# Fitting a minibinder to an arginine-rich site

How can a small protein hold on to a surface that is both charged and greasy? The target here, a helix-turn-helix domain protein from Streptomyces, presents arginines alongside a tyrosine and several nonpolar side chains. Covering nonpolar groups is generally favorable, but taking water away from a charge is costly unless a polar partner replaces it.

Target sequence: MPARLLSIPAVAAVLDVDRRTVYRFVAAGDLPVVDLRTGTGRSRIRVPAACLDEFISSRAVIASRPRR

Starting minibinder, 93 residues: PSKEELIRGLEELAEEALRAKTKREFRRTVDRIIGYADGLYGLVENKDEGLADDVFYNIYQLLKVAARPGPLSEESKNQVAAYVNNIISLMTQ

All structures and binding outcomes here are computed predictions, not laboratory measurements.

The binder meets the target mainly through its second and third helices. Each design makes changes to the running best, which is initially the starting binder.

## 1. Positions 41 and 63

Q: What follows from Y to W at position 41 and L to I at position 63?

A: The design is a far poorer predicted binder, so the start remains the running best. Y41 in helix 2 rests against target P9 and R19, and L63 in helix 3 against target Y23 and A27. The variant cannot be placed reliably. A larger ring or a side chain branched nearer the backbone may fit badly, but their effects cannot be separated.

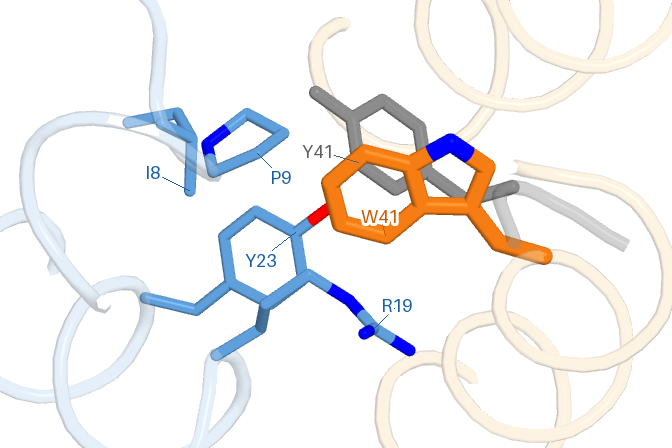
Y to W at position 41 near target I8, P9, R19 and Y23, with the old side chain gray, the new one orange and target residues blue. Only one of the repeated predictions is pictured each time, with dashes for its possible hydrogen bonds; the discussion ignores those that don't recur across predictions.

## 2. Positions 49 and 50

Q: How does helix 3 take E to I at position 49 and G to A at position 50?

A: This is a better predicted binder and becomes the running best. E49 forms a salt bridge with target R46, whereas I49 has no lasting contact. G50's backbone hydrogen bond to target R42 gives way to a glancing touch. These losses do not explain the improvement.

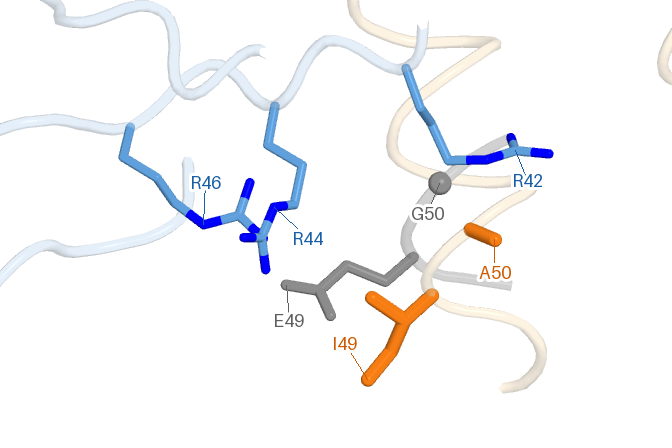
E to I at position 49 and G to A at position 50, near target R42, R44 and R46.

## 3. Positions 31 and 38

Q: What about D to Y at both positions 31 and 38?

A: A much poorer predicted binder results, and it is set aside. In helix 2 of the running best, D31 pairs with target R20, while D38 pairs with target R19 and hydrogen-bonds to target Y23. The variant has no dependable pose, plausibly because bulky neutral rings cannot replace those charges.

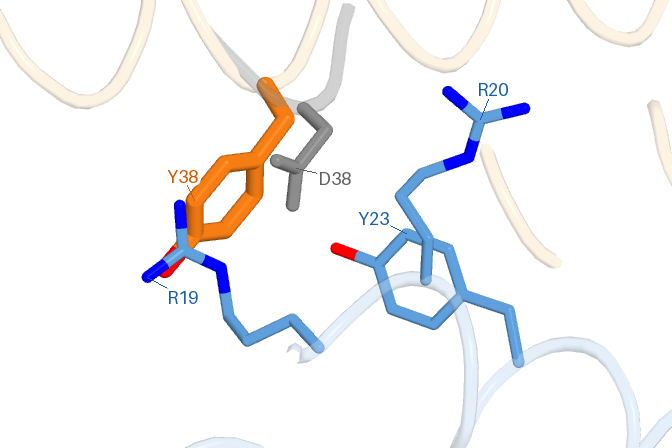
D to Y at position 38, overlaid on the earlier pose beside target R19, R20 and Y23.

## 4. Positions 56 and 59

Q: Suppose helix 3 carries F to L at position 56 and I to F at position 59?

A: That makes a far poorer predicted binder, and neither change is kept. F56 touches target I8, Y23 and I45, and leucine loses the last of these. Position 59 meets target Y23 either way. Binder D31 also loses its bonds to target R20, suggesting that relocating the ring disturbs the wider fit.

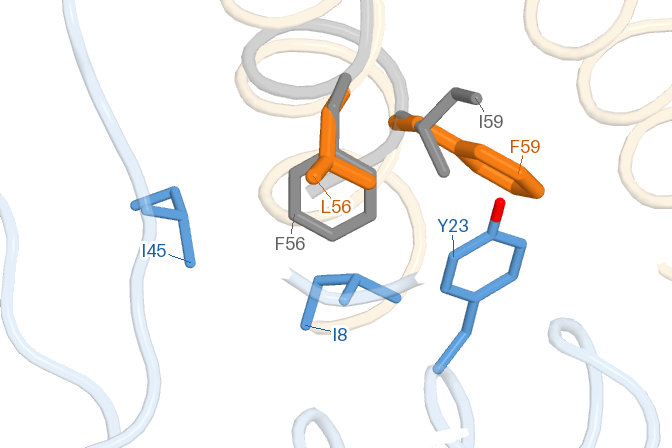
F to L at position 56 and I to F at position 59, with target I8, Y23 and I45.

## 5. Positions 34 and 57

Q: Where do I to D at position 34 and Y to W at position 57 lead?

A: They give a much poorer predicted binder and are dropped. I34 lies against target Y23, while D34 instead forms salt bridges with target R20 and R24. W57 keeps the tyrosine's contacts with target S43 and I45. The new ion pairs may not repay the cost of burying an acid, or tryptophan may be too bulky.

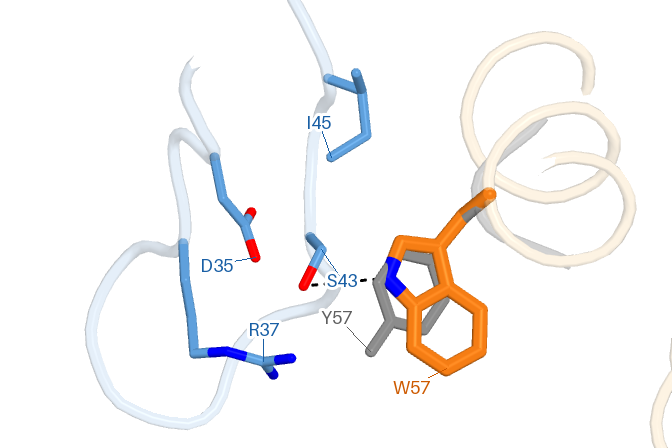
Y to W at position 57, among target D35, R37, S43 and I45.

## 6. Positions 53 and 56

Q: What comes of D to E at position 53 and F to R at position 56?

A: The running best stands, as this is a far poorer predicted binder with no trustworthy pose. D53 ordinarily lies against target R44 and pairs with target R46. Glutamate keeps the charge but reaches farther. Arginine at 56 brings a positive charge to a nonpolar patch on an already basic target, a likely source of trouble.

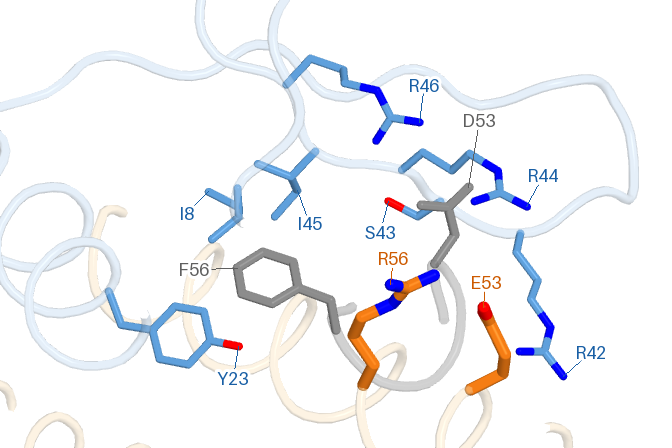
D to E at position 53 and F to R at position 56, near target I8, Y23, I45 and R46.

## 7. Positions 41 and 54

Q: How does Y to W at position 41 fare alongside D to R at position 54?

A: The pair yields a much poorer predicted binder and is discarded. D54 forms a salt bridge with target R42, so reversing its charge could turn attraction into repulsion. As in design 1, no reliable pose emerges, which casts suspicion on tryptophan beside target P9 and R19 without isolating it.

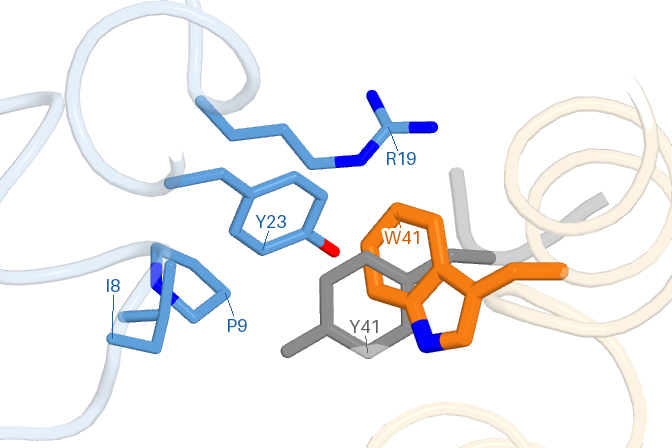
Y to W at position 41, beside target I8, P9, R19 and Y23.

## 8. Positions 50 and 60

Q: What happens with A to G at position 50 and Y to V at position 60?

A: A better predicted binder emerges and takes over as the running best. Y60 contacts target V26, V33 and I45, while valine sits against target V26 and A27. The restored glycine only grazes target R42 and S43. Elsewhere, binder D48 gains a salt bridge to target R42, and binder D31 switches from target R20 to R24. Smaller side chains may let the binder settle differently, though neither change earns the credit alone.

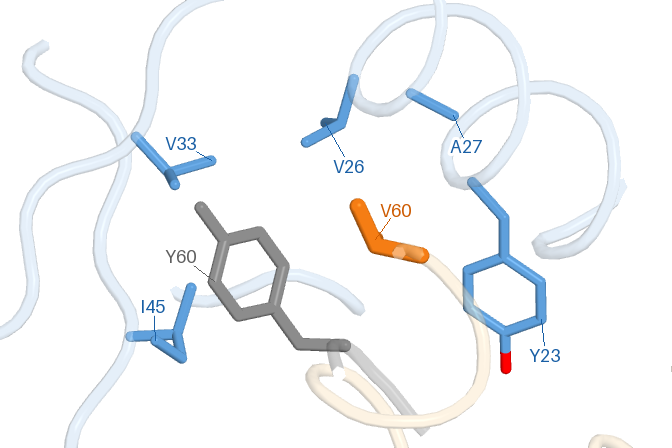
Y to V at position 60, with target Y23, V26, A27, V33 and I45.

## 9. Positions 53 and 64

Q: And D to T at position 53 with K to R at position 64?

A: This design is a far poorer predicted binder and goes no further. D53 nestles along the target's loop, hydrogen-bonding to the backbone of target I45 and pairing with target R46. K64 leans on target A27. The variant's placement is uncertain, but losing the well-connected acid seems the likelier cause.

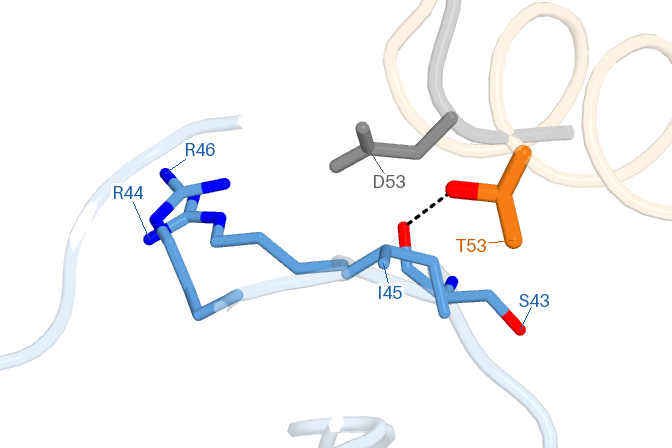
D to T at position 53, beside target S43, R44, I45 and R46.

## 10. Positions 63 and 64

Q: What do L to F at position 63 and K to A at position 64 do?

A: They make a much poorer predicted binder, leaving the running best in place. F63 keeps leucine's contacts with target Y23, R24 and A27 and also reaches target R20, while A64 nearly loses hold of target A27. Binder D31 swings back from target R24 to R20. The ring may crowd the target's helix, or the lysine's packing may be missed.

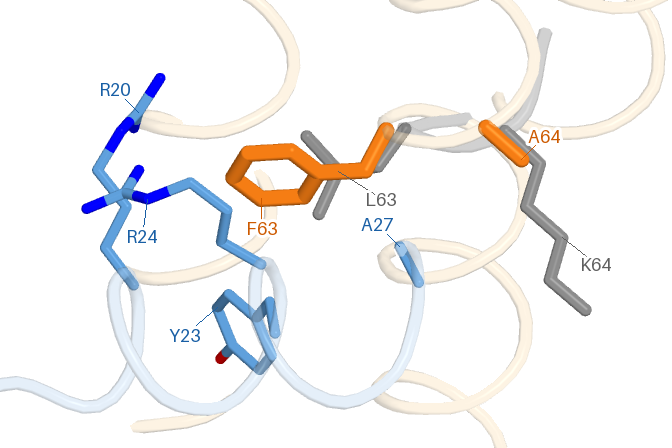
L to F at position 63 and K to A at position 64, with target R20, Y23, R24 and A27.

## 11. Positions 38 and 56

Q: How about D to S at position 38 and F to Y at position 56?

A: The result, a far poorer predicted binder, is not carried forward. No convincing pose is found. Serine cannot reproduce D38's salt bridge to target R19, and tyrosine adds a hydroxyl where F56 sits among target I8, Y23, V26 and I45. Either the missing charge or a buried polar group could be responsible.

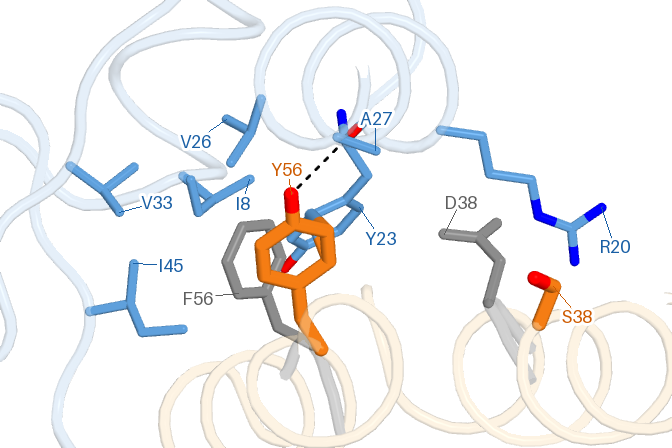
D to S at position 38 and F to Y at position 56, near target I8, R20, Y23, V26 and I45.

## 12. Positions 54 and 60

Q: What is the effect of D to N at position 54 and V to L at position 60?

A: The design is a much poorer predicted binder, and both changes are dropped. Like the aspartate, N54 hydrogen-bonds to the backbone of target S43, and L60 keeps valine's contacts with target V26 and A27. However, binder D48 loses target R42, and binder K64 loses target A27. Reduced negative charge or extra bulk may unsettle these neighbors.

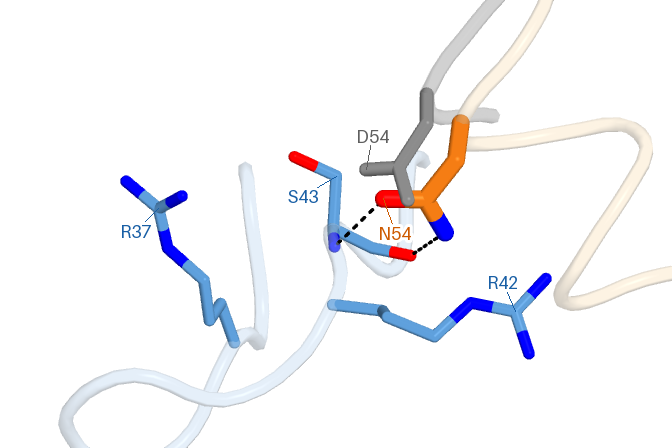
D to N at position 54, near target R37, R42 and S43.

## 13. Positions 42 and 53

Q: What if G to D at position 42 accompanies D to N at position 53?

A: Together they give a far poorer predicted binder, and the running best stays. D42 forms a salt bridge with target R19, which glycine only brushes, but binder E45 loses its own bridge there. N53 lacks aspartate's bridge to target R46 and its hydrogen bond to target I45. Net charge is unchanged, suggesting that where an acid sits matters.

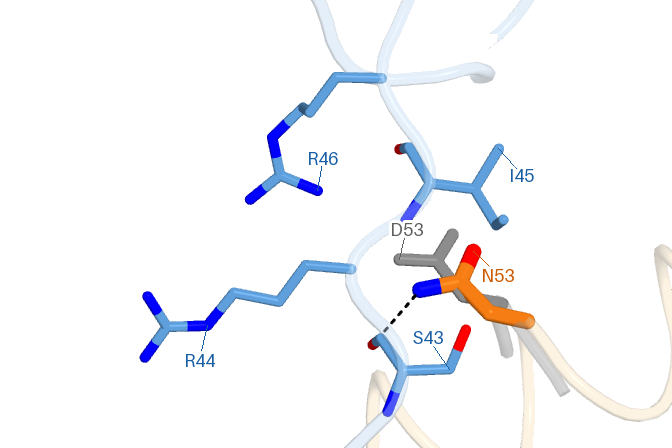
D to N at position 53, with target S43, R44, I45 and R46.

## 14. Positions 45 and 63

Q: How do E to M at position 45 and L to V at position 63 fare?

A: This is about as good a predicted binder as the running best, which is retained. M45 trades glutamate's salt bridge with target R19 for packing against target P9 and R19. V63 keeps target R24 and A27 but loses target Y23. Both changes may be tolerated, or their effects may cancel.

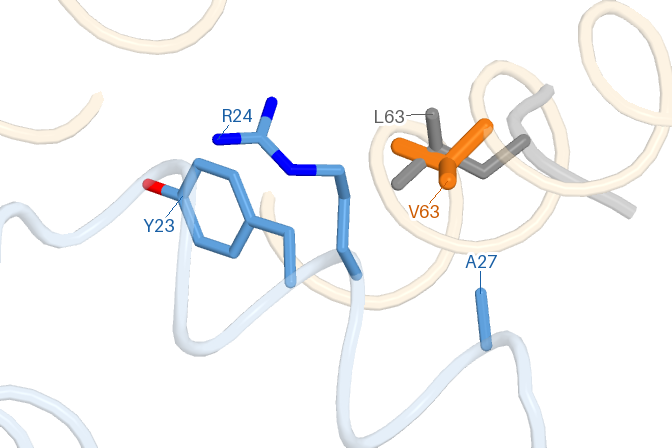
L to V at position 63, beside target Y23, R24 and A27.

## 15. Positions 51 and 63

Q: What results from L to F at position 51 and L to G at position 63?

A: The design is a much poorer predicted binder and is set aside. F51 rests on target R42, which L51 scarcely reaches, but G63 gives up the packing against target Y23, R24 and A27. Glycine probably leaves a gap and may also loosen helix 3.

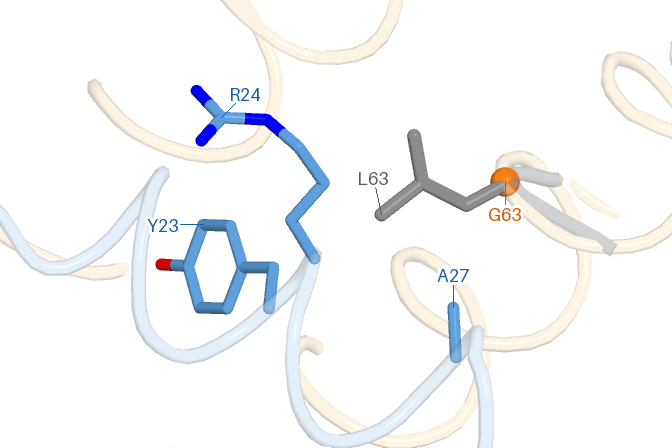
L to G at position 63, with target Y23, R24 and A27.

## 16. Positions 57 and 62

Q: What do Y to L at position 57 and L to I at position 62 bring?

A: They produce a better predicted binder, the new running best. In the preceding running best, Y57 no longer touches the target consistently, whereas L57 packs against target I45. Neither residue at 62 makes a lasting target contact. The added nonpolar packing is a plausible explanation, although an indirect effect of I62 remains possible.

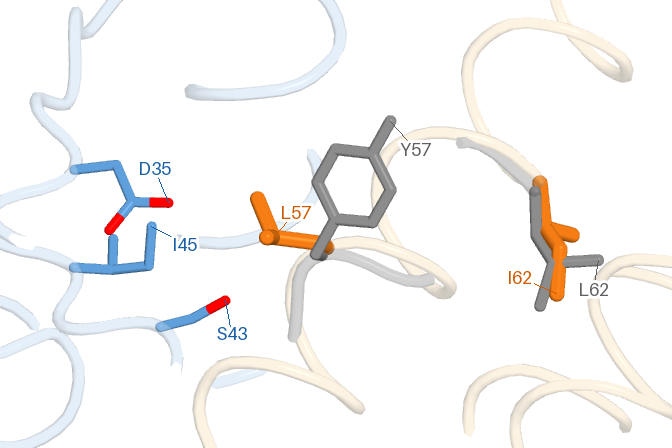
Y to L at position 57 and L to I at position 62, with target D35, S43 and I45.

## What this target wants from a binder

Design 16 ranks best overall and is a far better predicted binder than the start, with a confidently modelled interface. It differs from the start in carrying I49, L57, V60 and I62.

Its sequence: PSKEELIRGLEELAEEALRAKTKREFRRTVDRIIGYADGLYGLVENKDIGLADDVFLNIVQILKVAARPGPLSEESKNQVAAYVNNIISLMTQ

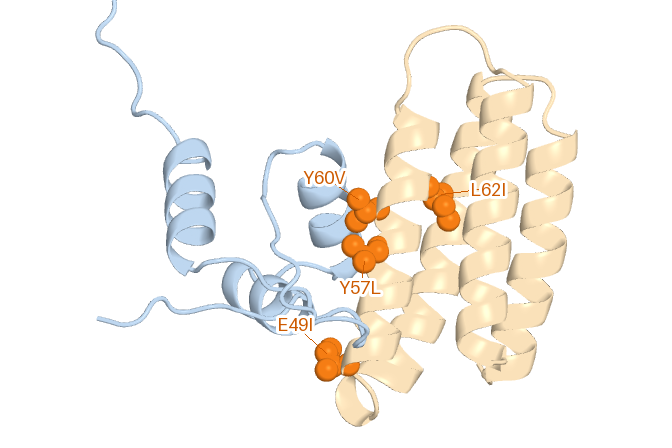
The final complex, with the target pale blue, the binder pale orange and side chains that differ from the start as orange spheres.

The predictions favor a closely fitted nonpolar center. Binder F56 sits among target I8, Y23, V26 and I45, supported by aliphatic side chains at 57, 59, 60 and 63. From helix 2, I34 packs against target R20, and Y41 against target I8, P9 and R19.

Around that center, they favor well-placed acids, especially binder D38 facing target R19 and binder D53 facing target R46. Binder D31, E45 and D48 pair with target R24, R19 and R42 respectively, while binder D54 hydrogen-bonds to target S43. Methionine at 45 with valine at 63 appears tolerable.

Because the changes come in pairs, warnings about single positions are inferences. Still, the predictions argue against replacing F56 or the aspartates at 38, 53 and 54, against tryptophan at 41 or 57, and against phenylalanine or glycine at 63.